Interviewer: The target is a DNA-binding helix-turn-helix protein from Alistipes, possibly one domain of it: MYSIDIREFRRANKMTQQELADYFGVVQGFISNMENGREKVPDKYISKILGDPNVDSSMVKAVAPENEVKMPREVFDKFSLLLETISSQQGTIADQQKVNAEQGRLIADMYQKIDRLTSLGSRTARTEDDAGCAAAK

The starting antibody Fv, numbered sequentially along each chain, is: VH: QVQLQQSGAELARPGASVKLSCKATGYTFTRHVMQWVKQRPGQGMEWIGAINPGFNIIRYTQKFKGKATLTADKSSSTAFMQLRSLASEDSAVYYCARDAPEYFLIGMDYWGQGTTLTVSS VL: QAVVTQESALTTSPGETVTLTCRSSTGAVTDDDYANWVQEKPDHLFTGLIGGTSNRIPGVPARFSGSLIGDKAALTITGAQTEDEAIYFCALDLVDYKVFGGGTKLTVL

This is the structural model for those sequences.
Amino acid sequence: MYSIDIREFRRANKMTQQELADYFGVVQGFISNMENGREKVPDKYISKILGDPNVDSSMVKAVAPENEVKMPREVFDKFSLLLETISSQQGTIADQQKVNAEQGRLIADMYQKIDRLTSLGSRTARTEDDAGCAAAK
Amino acid sequence: QVQLQQSGAELARPGASVKLSCKATGYTFTRHVMQWVKQRPGQGMEWIGAINPGFNIIRYTQKFKGKATLTADKSSSTAFMQLRSLASEDSAVYYCARDAPEYFLIGMDYWGQGTTLTVSS
Amino acid sequence: QAVVTQESALTTSPGETVTLTCRSSTGAVTDDDYANWVQEKPDHLFTGLIGGTSNRIPGVPARFSGSLIGDKAALTITGAQTEDEAIYFCALDLVDYKVFGGGTKLTVL
């Protein structure tokens, strides 16, 4: 389970709400709702950030799962440290970009598997996002 | 060690163009915004614009739209600024400066050493 | 377009606490303006101090702190030292552009 302050992320990257919407494939109004707290940031967008080797992920925070099968604190803490390590080690070395992208992809896959096992919220966010895009027009 | 190494001093004639560079080392280039700043003697600091190489986002202050062009080469971790149609008011020291979003900071943590541009006829 | 105003000069003594301020022409400075502070020492040596109003950049001495005081951003130096003699710039980060103040020359006698 992850969280991010999406407004801080956008401002730190010098993006408008529309540009961040384009990155996530959603309408600008959906970004606005996430920034105002009307909507939670769906895990799929946080996973996109984590899986992108060209994007800083240091603003992503691990959050203890609250409504899932409980993960031992030691395992949760090590998982959180892995995410911080990936963020801090994403290299200045061109050779590491491929490795970092694969690590980010694997982490995203792990979170999707964890979500399925723990019955976290539905993964219908893509359908909702598509409907949101149409509605913003 | 984060370093921003800027290109050397430039001497140009009015009407010419110049391309300044800022080579970044010690960090992942695409993960930080790079800002460009102009300083004329006795006249404080002027923000020119910024480039986010990870998202391919470029921003300019209105004054520098059409004057400056910001680019980045990800493979060499180098940001560039081209100034066109040079005039005497373009004589200044130009800095690149990195944003540090990884600390939840929206601020410039590391600066290049500056490139002096002199435009003379 | 916003104009950012700083004191032109301040004088302090070693060991004293001094506060530099940063005012916006468009209204009160808030956390949404992400005030940041930069130190310029001789030979154009620029060093970032504070970002996001109050976040000290790693390696910056603990005597430097940032805050909002009333309608202004503020940089406080608690226990000023002679090496703190420098020019201090405030900048506000607006979505489309950044604005620098004119800089405050701090003299430590």

Designer: Every structure and outcome here is a model's prediction, not a measurement.

Interviewer: Suppose the first trial introduces VH G26P with VL Y34T. What happens to binding?

Designer: It would probably weaken greatly. VL Tyr34, in CDR-L1, hydrogen-bonds to target Arg7 and Glu8 and rests against Glu8 and Arg11, while VH Gly26 has no stable contact. The variant cannot be placed reliably. Threonine may be too short, or proline may distort CDR-H1.

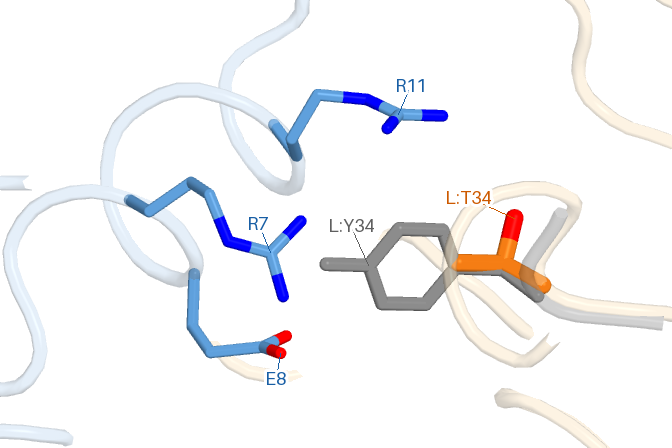
VL Y34T by target Arg7, Glu8 and Arg11, with the old side chain gray, the new orange and the target blue. Only one of the repeated predictions is pictured each time, with dashes for its possible hydrogen bonds; the text follows the consensus of the predictions, so the two can differ.

Interviewer: Is binding preserved, improved or reduced following VH T30I?

Designer: Reduced, in the prediction. VH Thr30, in CDR-H1, hydrogen-bonds to the backbone and side chain of target Asn54. Isoleucine may be too bulky for this polar spot, though the modelled pose is too uncertain to tell.

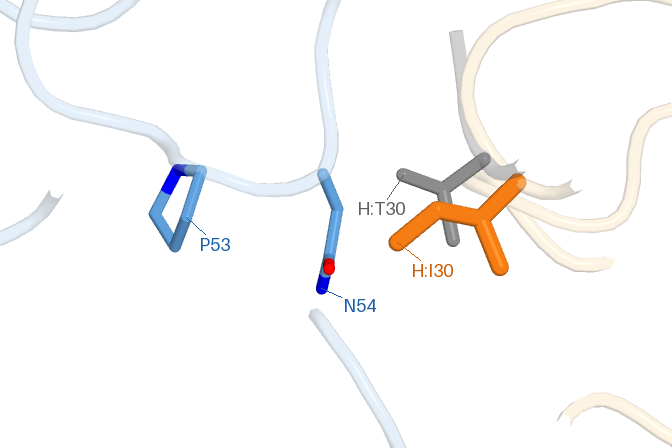
VH T30I near target Pro53 and Asn54.

Interviewer: Briefly: VH R31F and binding?

Designer: Predicted to impair it severely. VH Arg31 hydrogen-bonds to the backbone of target Pro53 and Ser87 and lies along Val55, Asp56 and Gln90. Phenylalanine's ring cannot donate such bonds, which may be why no dependable pose emerges.

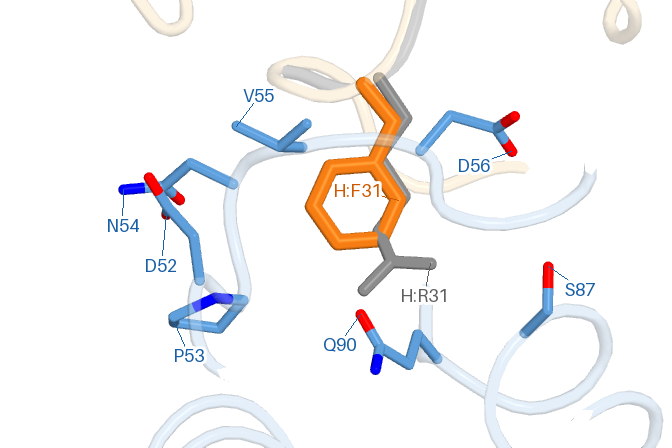
VH R31F among target Pro53, Val55, Asp56, Ser87 and Gln90.

Interviewer: Does VH R31I cost us anything?

Designer: Yes, predicted binding falls, though less steeply, and the pose is again uncertain. Isoleucine also lacks arginine's donors, suggesting that hydrophobic contact alone is insufficient here.

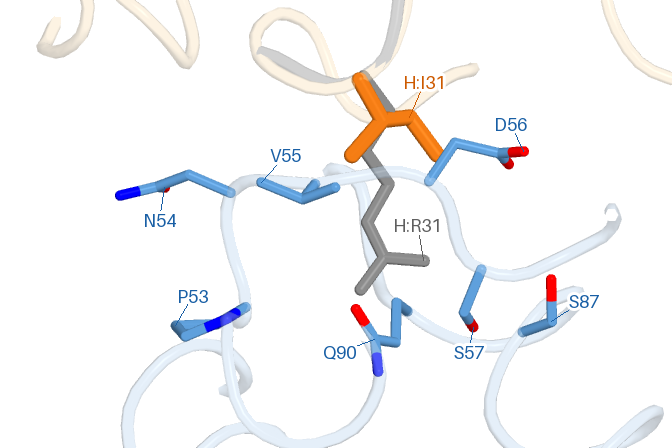
VH R31I near target Pro53, Asp56 and Gln90.

Interviewer: What would VH G26Y with VL D93E do?

Designer: Binding would probably weaken sharply, with no trustworthy pose. VL Asp93, in CDR-L3, forms salt bridges with target Arg11 and Lys14 and a backbone hydrogen bond to Arg11. Glutamate keeps the charge but may overreach. Alternatively, CDR-H1 may need the flexibility of VH Gly26, which both this trial and the first remove.

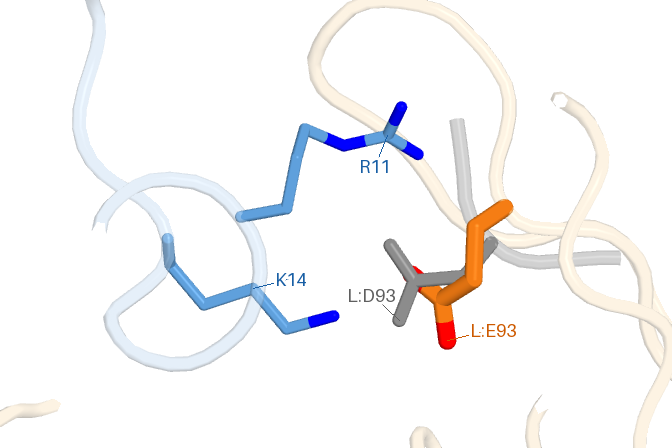
VL D93E beside target Arg11 and Lys14.

Interviewer: Does binding hold, rise or fall after VH F55G with VL D32Q?

Designer: It is predicted to fall a long way, and the placement becomes unreliable. VH Phe55, in CDR-H2, nestles among target Phe9, Asn13, Met15, Tyr23 and Val55, a largely hydrophobic patch that glycine cannot fill. VL Asp32 pairs with target Arg7, a salt bridge neutral glutamine cannot make. Either loss could contribute.

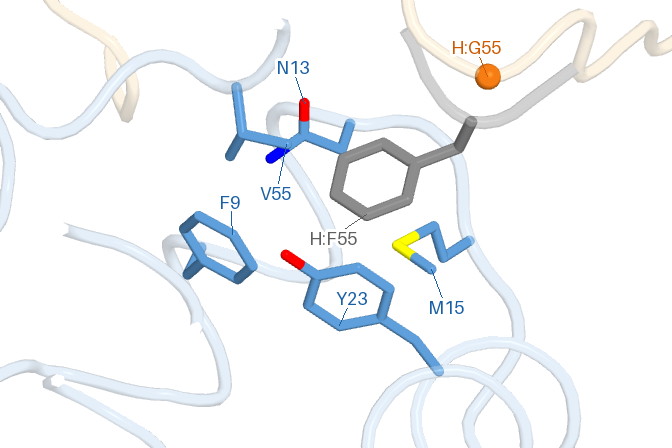
VH F55G amid target Phe9, Asn13, Met15, Tyr23 and Val55.

Interviewer: And VL L94I, in short?

Designer: No real effect is predicted, so the template stays. VL Leu94 only grazes target Arg11, and isoleucine makes no lasting contact. The hydrogen bond from VL Tyr34 to target Arg7 also goes, at no apparent cost.

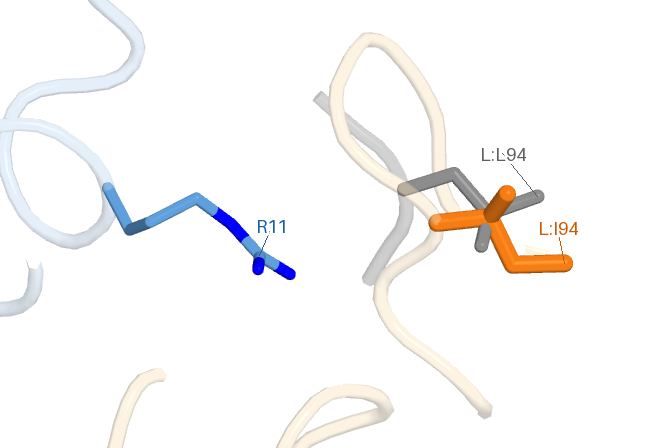
VL L94I near target Arg11.

Interviewer: Is there a price for VL K98T?

Designer: No, predicted binding gains greatly, and this becomes the template. VL Lys98, in CDR-L3, puts a positive charge close to target Lys14. Threonine is short and neutral and just brushes that lysine, so the gain probably comes from relieving repulsion.

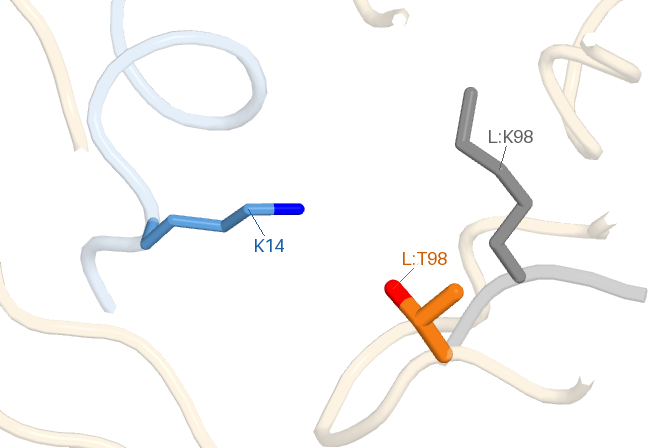
VL K98T beside target Lys14.

Interviewer: Suppose we introduce VH Y27L/E102D.

Designer: Binding would probably weaken. Neither residue at VH 27 holds a target contact. In CDR-H3, VH Glu102 touches target Ser58 but sits near the like-charged Asp56, and aspartate loses the contact while keeping the repulsion. VH Arg31 also loses the bond it makes to target Gln90's backbone in this template.

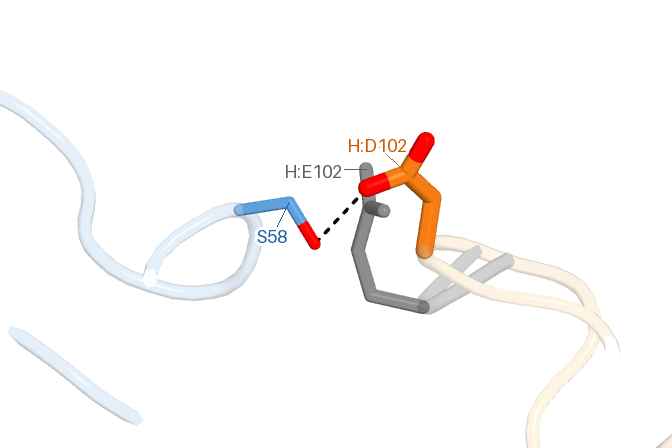
VH E102D near target Ser58.

Interviewer: Is binding preserved, improved or reduced with VH R59L/I106L?

Designer: Greatly reduced, by prediction, with no settled pose. VH Arg59, in CDR-H2, forms a salt bridge with target Glu19, which leucine cannot. VH Ile106, in CDR-H3, fits against target Arg11 and Ala12, where different branching might matter too.

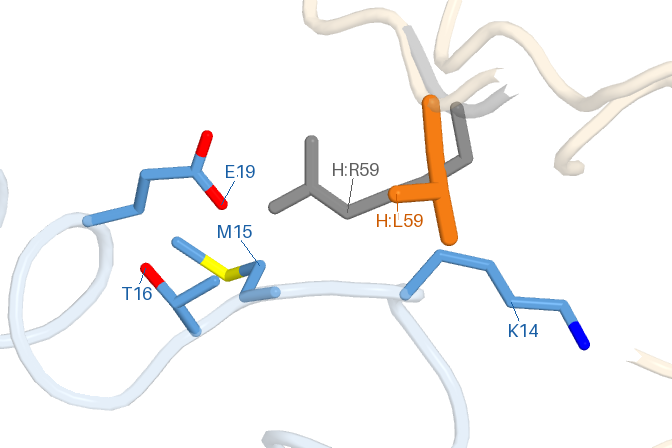
VH R59L near target Lys14, Met15, Thr16 and Glu19.

Interviewer: Briefly: VH T28Y/Q35Y?

Designer: Expected to impair binding. VH Thr28 hydrogen-bonds to target Asp95, whereas tyrosine finds no steady partner. VH Tyr35 presses on target Lys14, which glutamine hardly reaches. The pose shifts and VL Tyr34 loses its bond to target Arg7, so the larger rings may be displacing the binder.

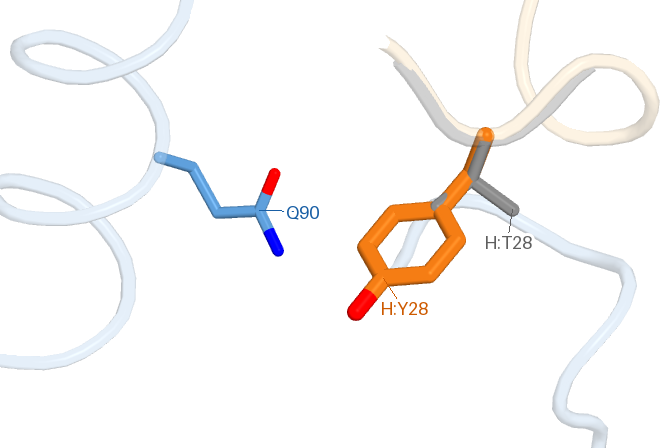
VH T28Y near target Gln90.

Interviewer: Do we give anything up with VL D32Y/Y34L?

Designer: Yes, predicted binding drops. VL Tyr32 keeps the backbone bond to target Arg11 and leans against it, but the Arg7 salt bridge goes. VL Leu34 still touches target Arg11 but loses the hydrogen bonds to Arg7 and Glu8. VH Phe104 gains contact with target Glu8, apparently too little compensation on this charged helix.

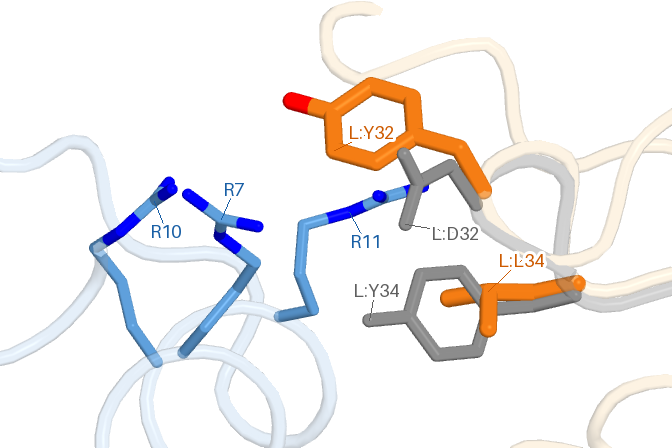
VL D32Y/Y34L by target Arg7, Arg10 and Arg11.

Interviewer: What would happen with VH R31L/L105I?

Designer: Binding would likely weaken. VH Leu31 lies against target Asn54, Val55 and Asp56 but lacks arginine's bonds to the Pro53 and Gln90 backbone, and VH Thr30 loses its bond to the Asn54 backbone. VH Ile105 gives up leucine's contact with target Glu8. The result fits a preference for a donor at VH 31, without isolating it.

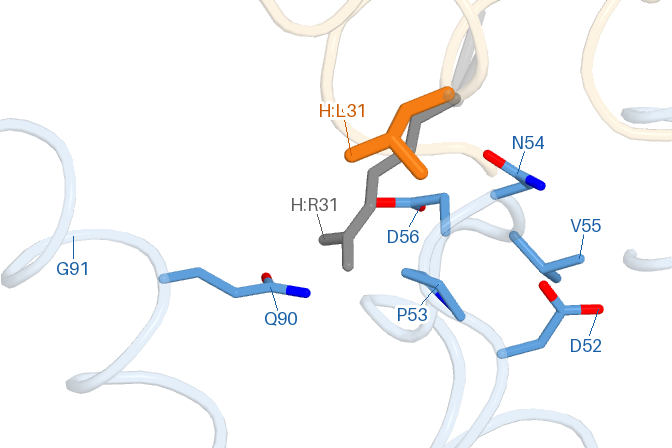
VH R31L among target Pro53, Asn54, Val55, Asp56 and Gln90.

Interviewer: Is binding kept, raised or lowered by VH R31H/P101V?

Designer: Raised, in the prediction, and both changes enter the template. VH His31 keeps the bond to target Pro53's backbone, though not Gln90's, and contacts Asn54, Val55, Asp56 and Gln90. VH Val101 reaches target Asp56, where proline had no steady contact.

Elsewhere, VH Glu102 no longer crowds target Asp56, VH Asp99 and Gln35 engage target Lys14, and VH Tyr103 meets target Asp5. VL Asp32 and Tyr34 let go of target Arg7. CDR-H3 may be settling more favorably, but neither change can take sole credit.

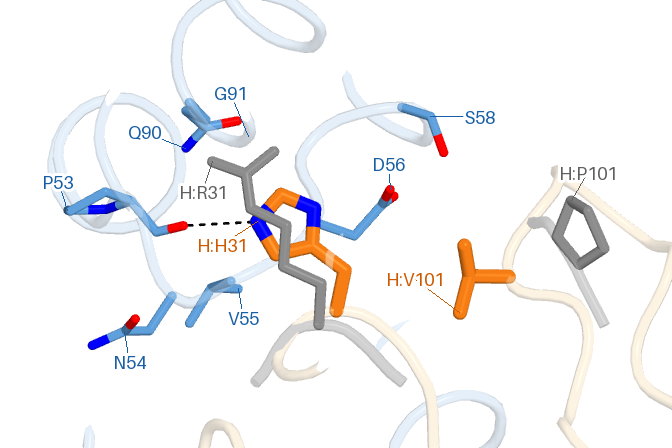
VH R31H/P101V by target Pro53, Asn54, Val55, Asp56 and Gln90.

Interviewer: In brief, VH T30P and binding?

Designer: Essentially no predicted effect, and the template keeps threonine. Proline loses the hydrogen bonds to target Asn54 but still touches it. VH Lys74 now meets that residue too, and VL Asp32 regains its salt bridge with target Arg7. Those gains may compensate, or a compact shape may matter more than the hydroxyl.

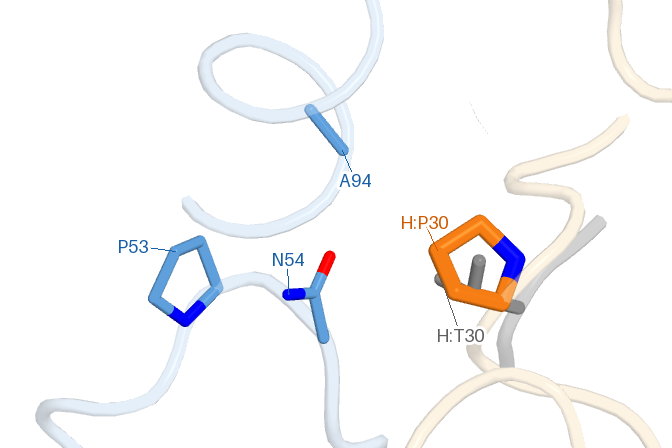
VH T30P near target Pro53, Asn54 and Ala94.

Interviewer: Does VH F104G with VL D96K cost us binding?

Designer: No, it gains predicted binding, and both are carried forward. VH Phe104 rests against target Glu8, while glycine bonds to it through the backbone, and VH Ile106 now reaches it too. Removing the ring may let CDR-H3 approach more closely.

VL Lys96 lies against target Thr16, which aspartate only skims, and the VL Leu94 backbone bonds to target Lys14. Against that, VH Asn52 loses a bond to target Asn13 and VH Asp99 its salt bridge with target Lys14. The gain belongs to the pair.

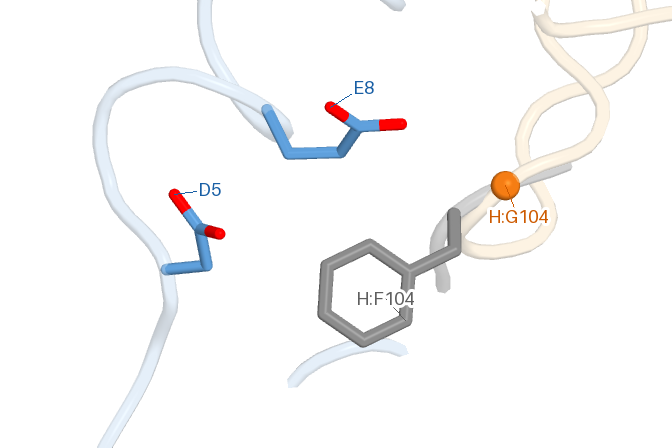
VH F104G near target Asp5 and Glu8.

Interviewer: Suppose we introduce VH F55V/R59Y.

Designer: Binding would probably weaken greatly. VH Val55 reaches target Met15 and Tyr23 but loses Phe9, Asn13 and Val55. VH Tyr59 keeps arginine's bond to target Lys14's backbone, but trades the Glu19 salt bridge for a hydrogen bond. The VL Val95 backbone replaces that of VL Leu94 at target Lys14, VH Thr30 loses a bond to target Asn54, and VH Ile106 leaves target Glu8. An underfilled patch and a lost charge pair are both plausible causes.

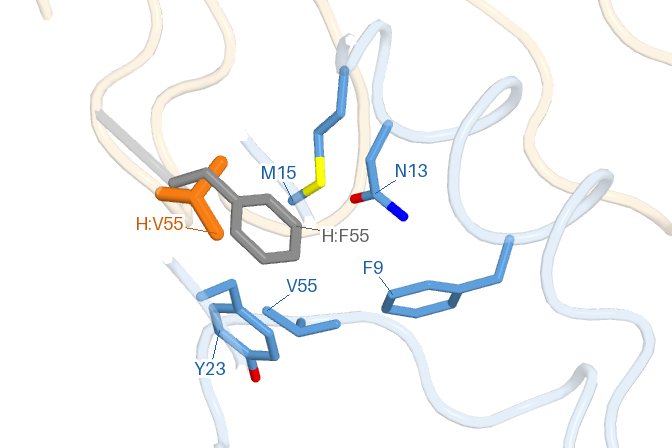
VH F55V amid target Phe9, Asn13, Met15, Tyr23 and Val55.

Interviewer: Which design is best overall?

Designer: The one carrying VH R31H/P101V/F104G and VL D96K/K98T. It is predicted to bind far better than the start, with a confidently modelled interface.

Its sequence is: VH: QVQLQQSGAELARPGASVKLSCKATGYTFTHHVMQWVKQRPGQGMEWIGAINPGFNIIRYTQKFKGKATLTADKSSSTAFMQLRSLASEDSAVYYCARDAVEYGLIGMDYWGQGTTLTVSS VL: QAVVTQESALTTSPGETVTLTCRSSTGAVTDDDYANWVQEKPDHLFTGLIGGTSNRIPGVPARFSGSLIGDKAALTITGAQTEDEAIYFCALDLVKYTVFGGGTKLTVL

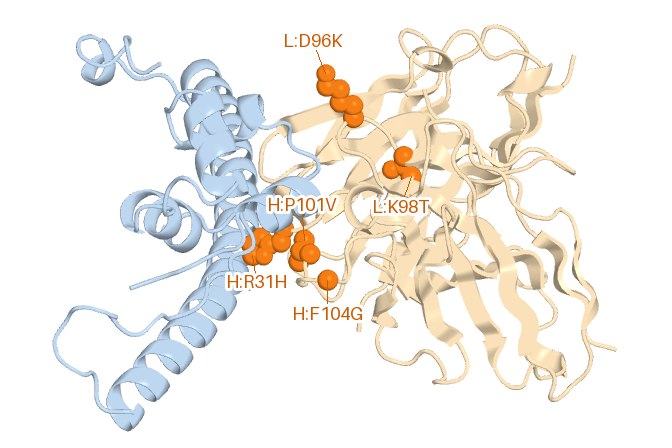
The whole final complex, target pale blue and binder pale orange, with side chains that differ from the start as orange spheres.

Interviewer: What does this target want from a binder?

Designer: The predictions most clearly favor a small, neutral residue at VL 98, where threonine ends up hydrogen-bonded to target Lys14, and an arginine or histidine at VH 31 to bond to target Pro53's backbone. VH 30 suits a compact threonine or proline against target Asn54.

On evidence from paired changes, they favor a large aromatic at VH 55 for the patch around target Phe9, Met15 and Tyr23, and arginine at VH 59 opposite target Glu19. They also favor keeping VL Asp93 by target Lys14, and VL Tyr34 and VH Ile106 by target Glu8 and Arg11. VH Val101, VH Gly104 and VL Lys96 suit target Asp56, Glu8 and Thr16 respectively, while bonds to target Arg7 appear dispensable.

They argue against a positive charge crowding target Lys14, purely hydrophobic side chains at VH 31 and isoleucine at VH 30. More tentatively, avoid shrinking VH 55, adding bulk at VH 28 and 35, or replacing VH Gly26.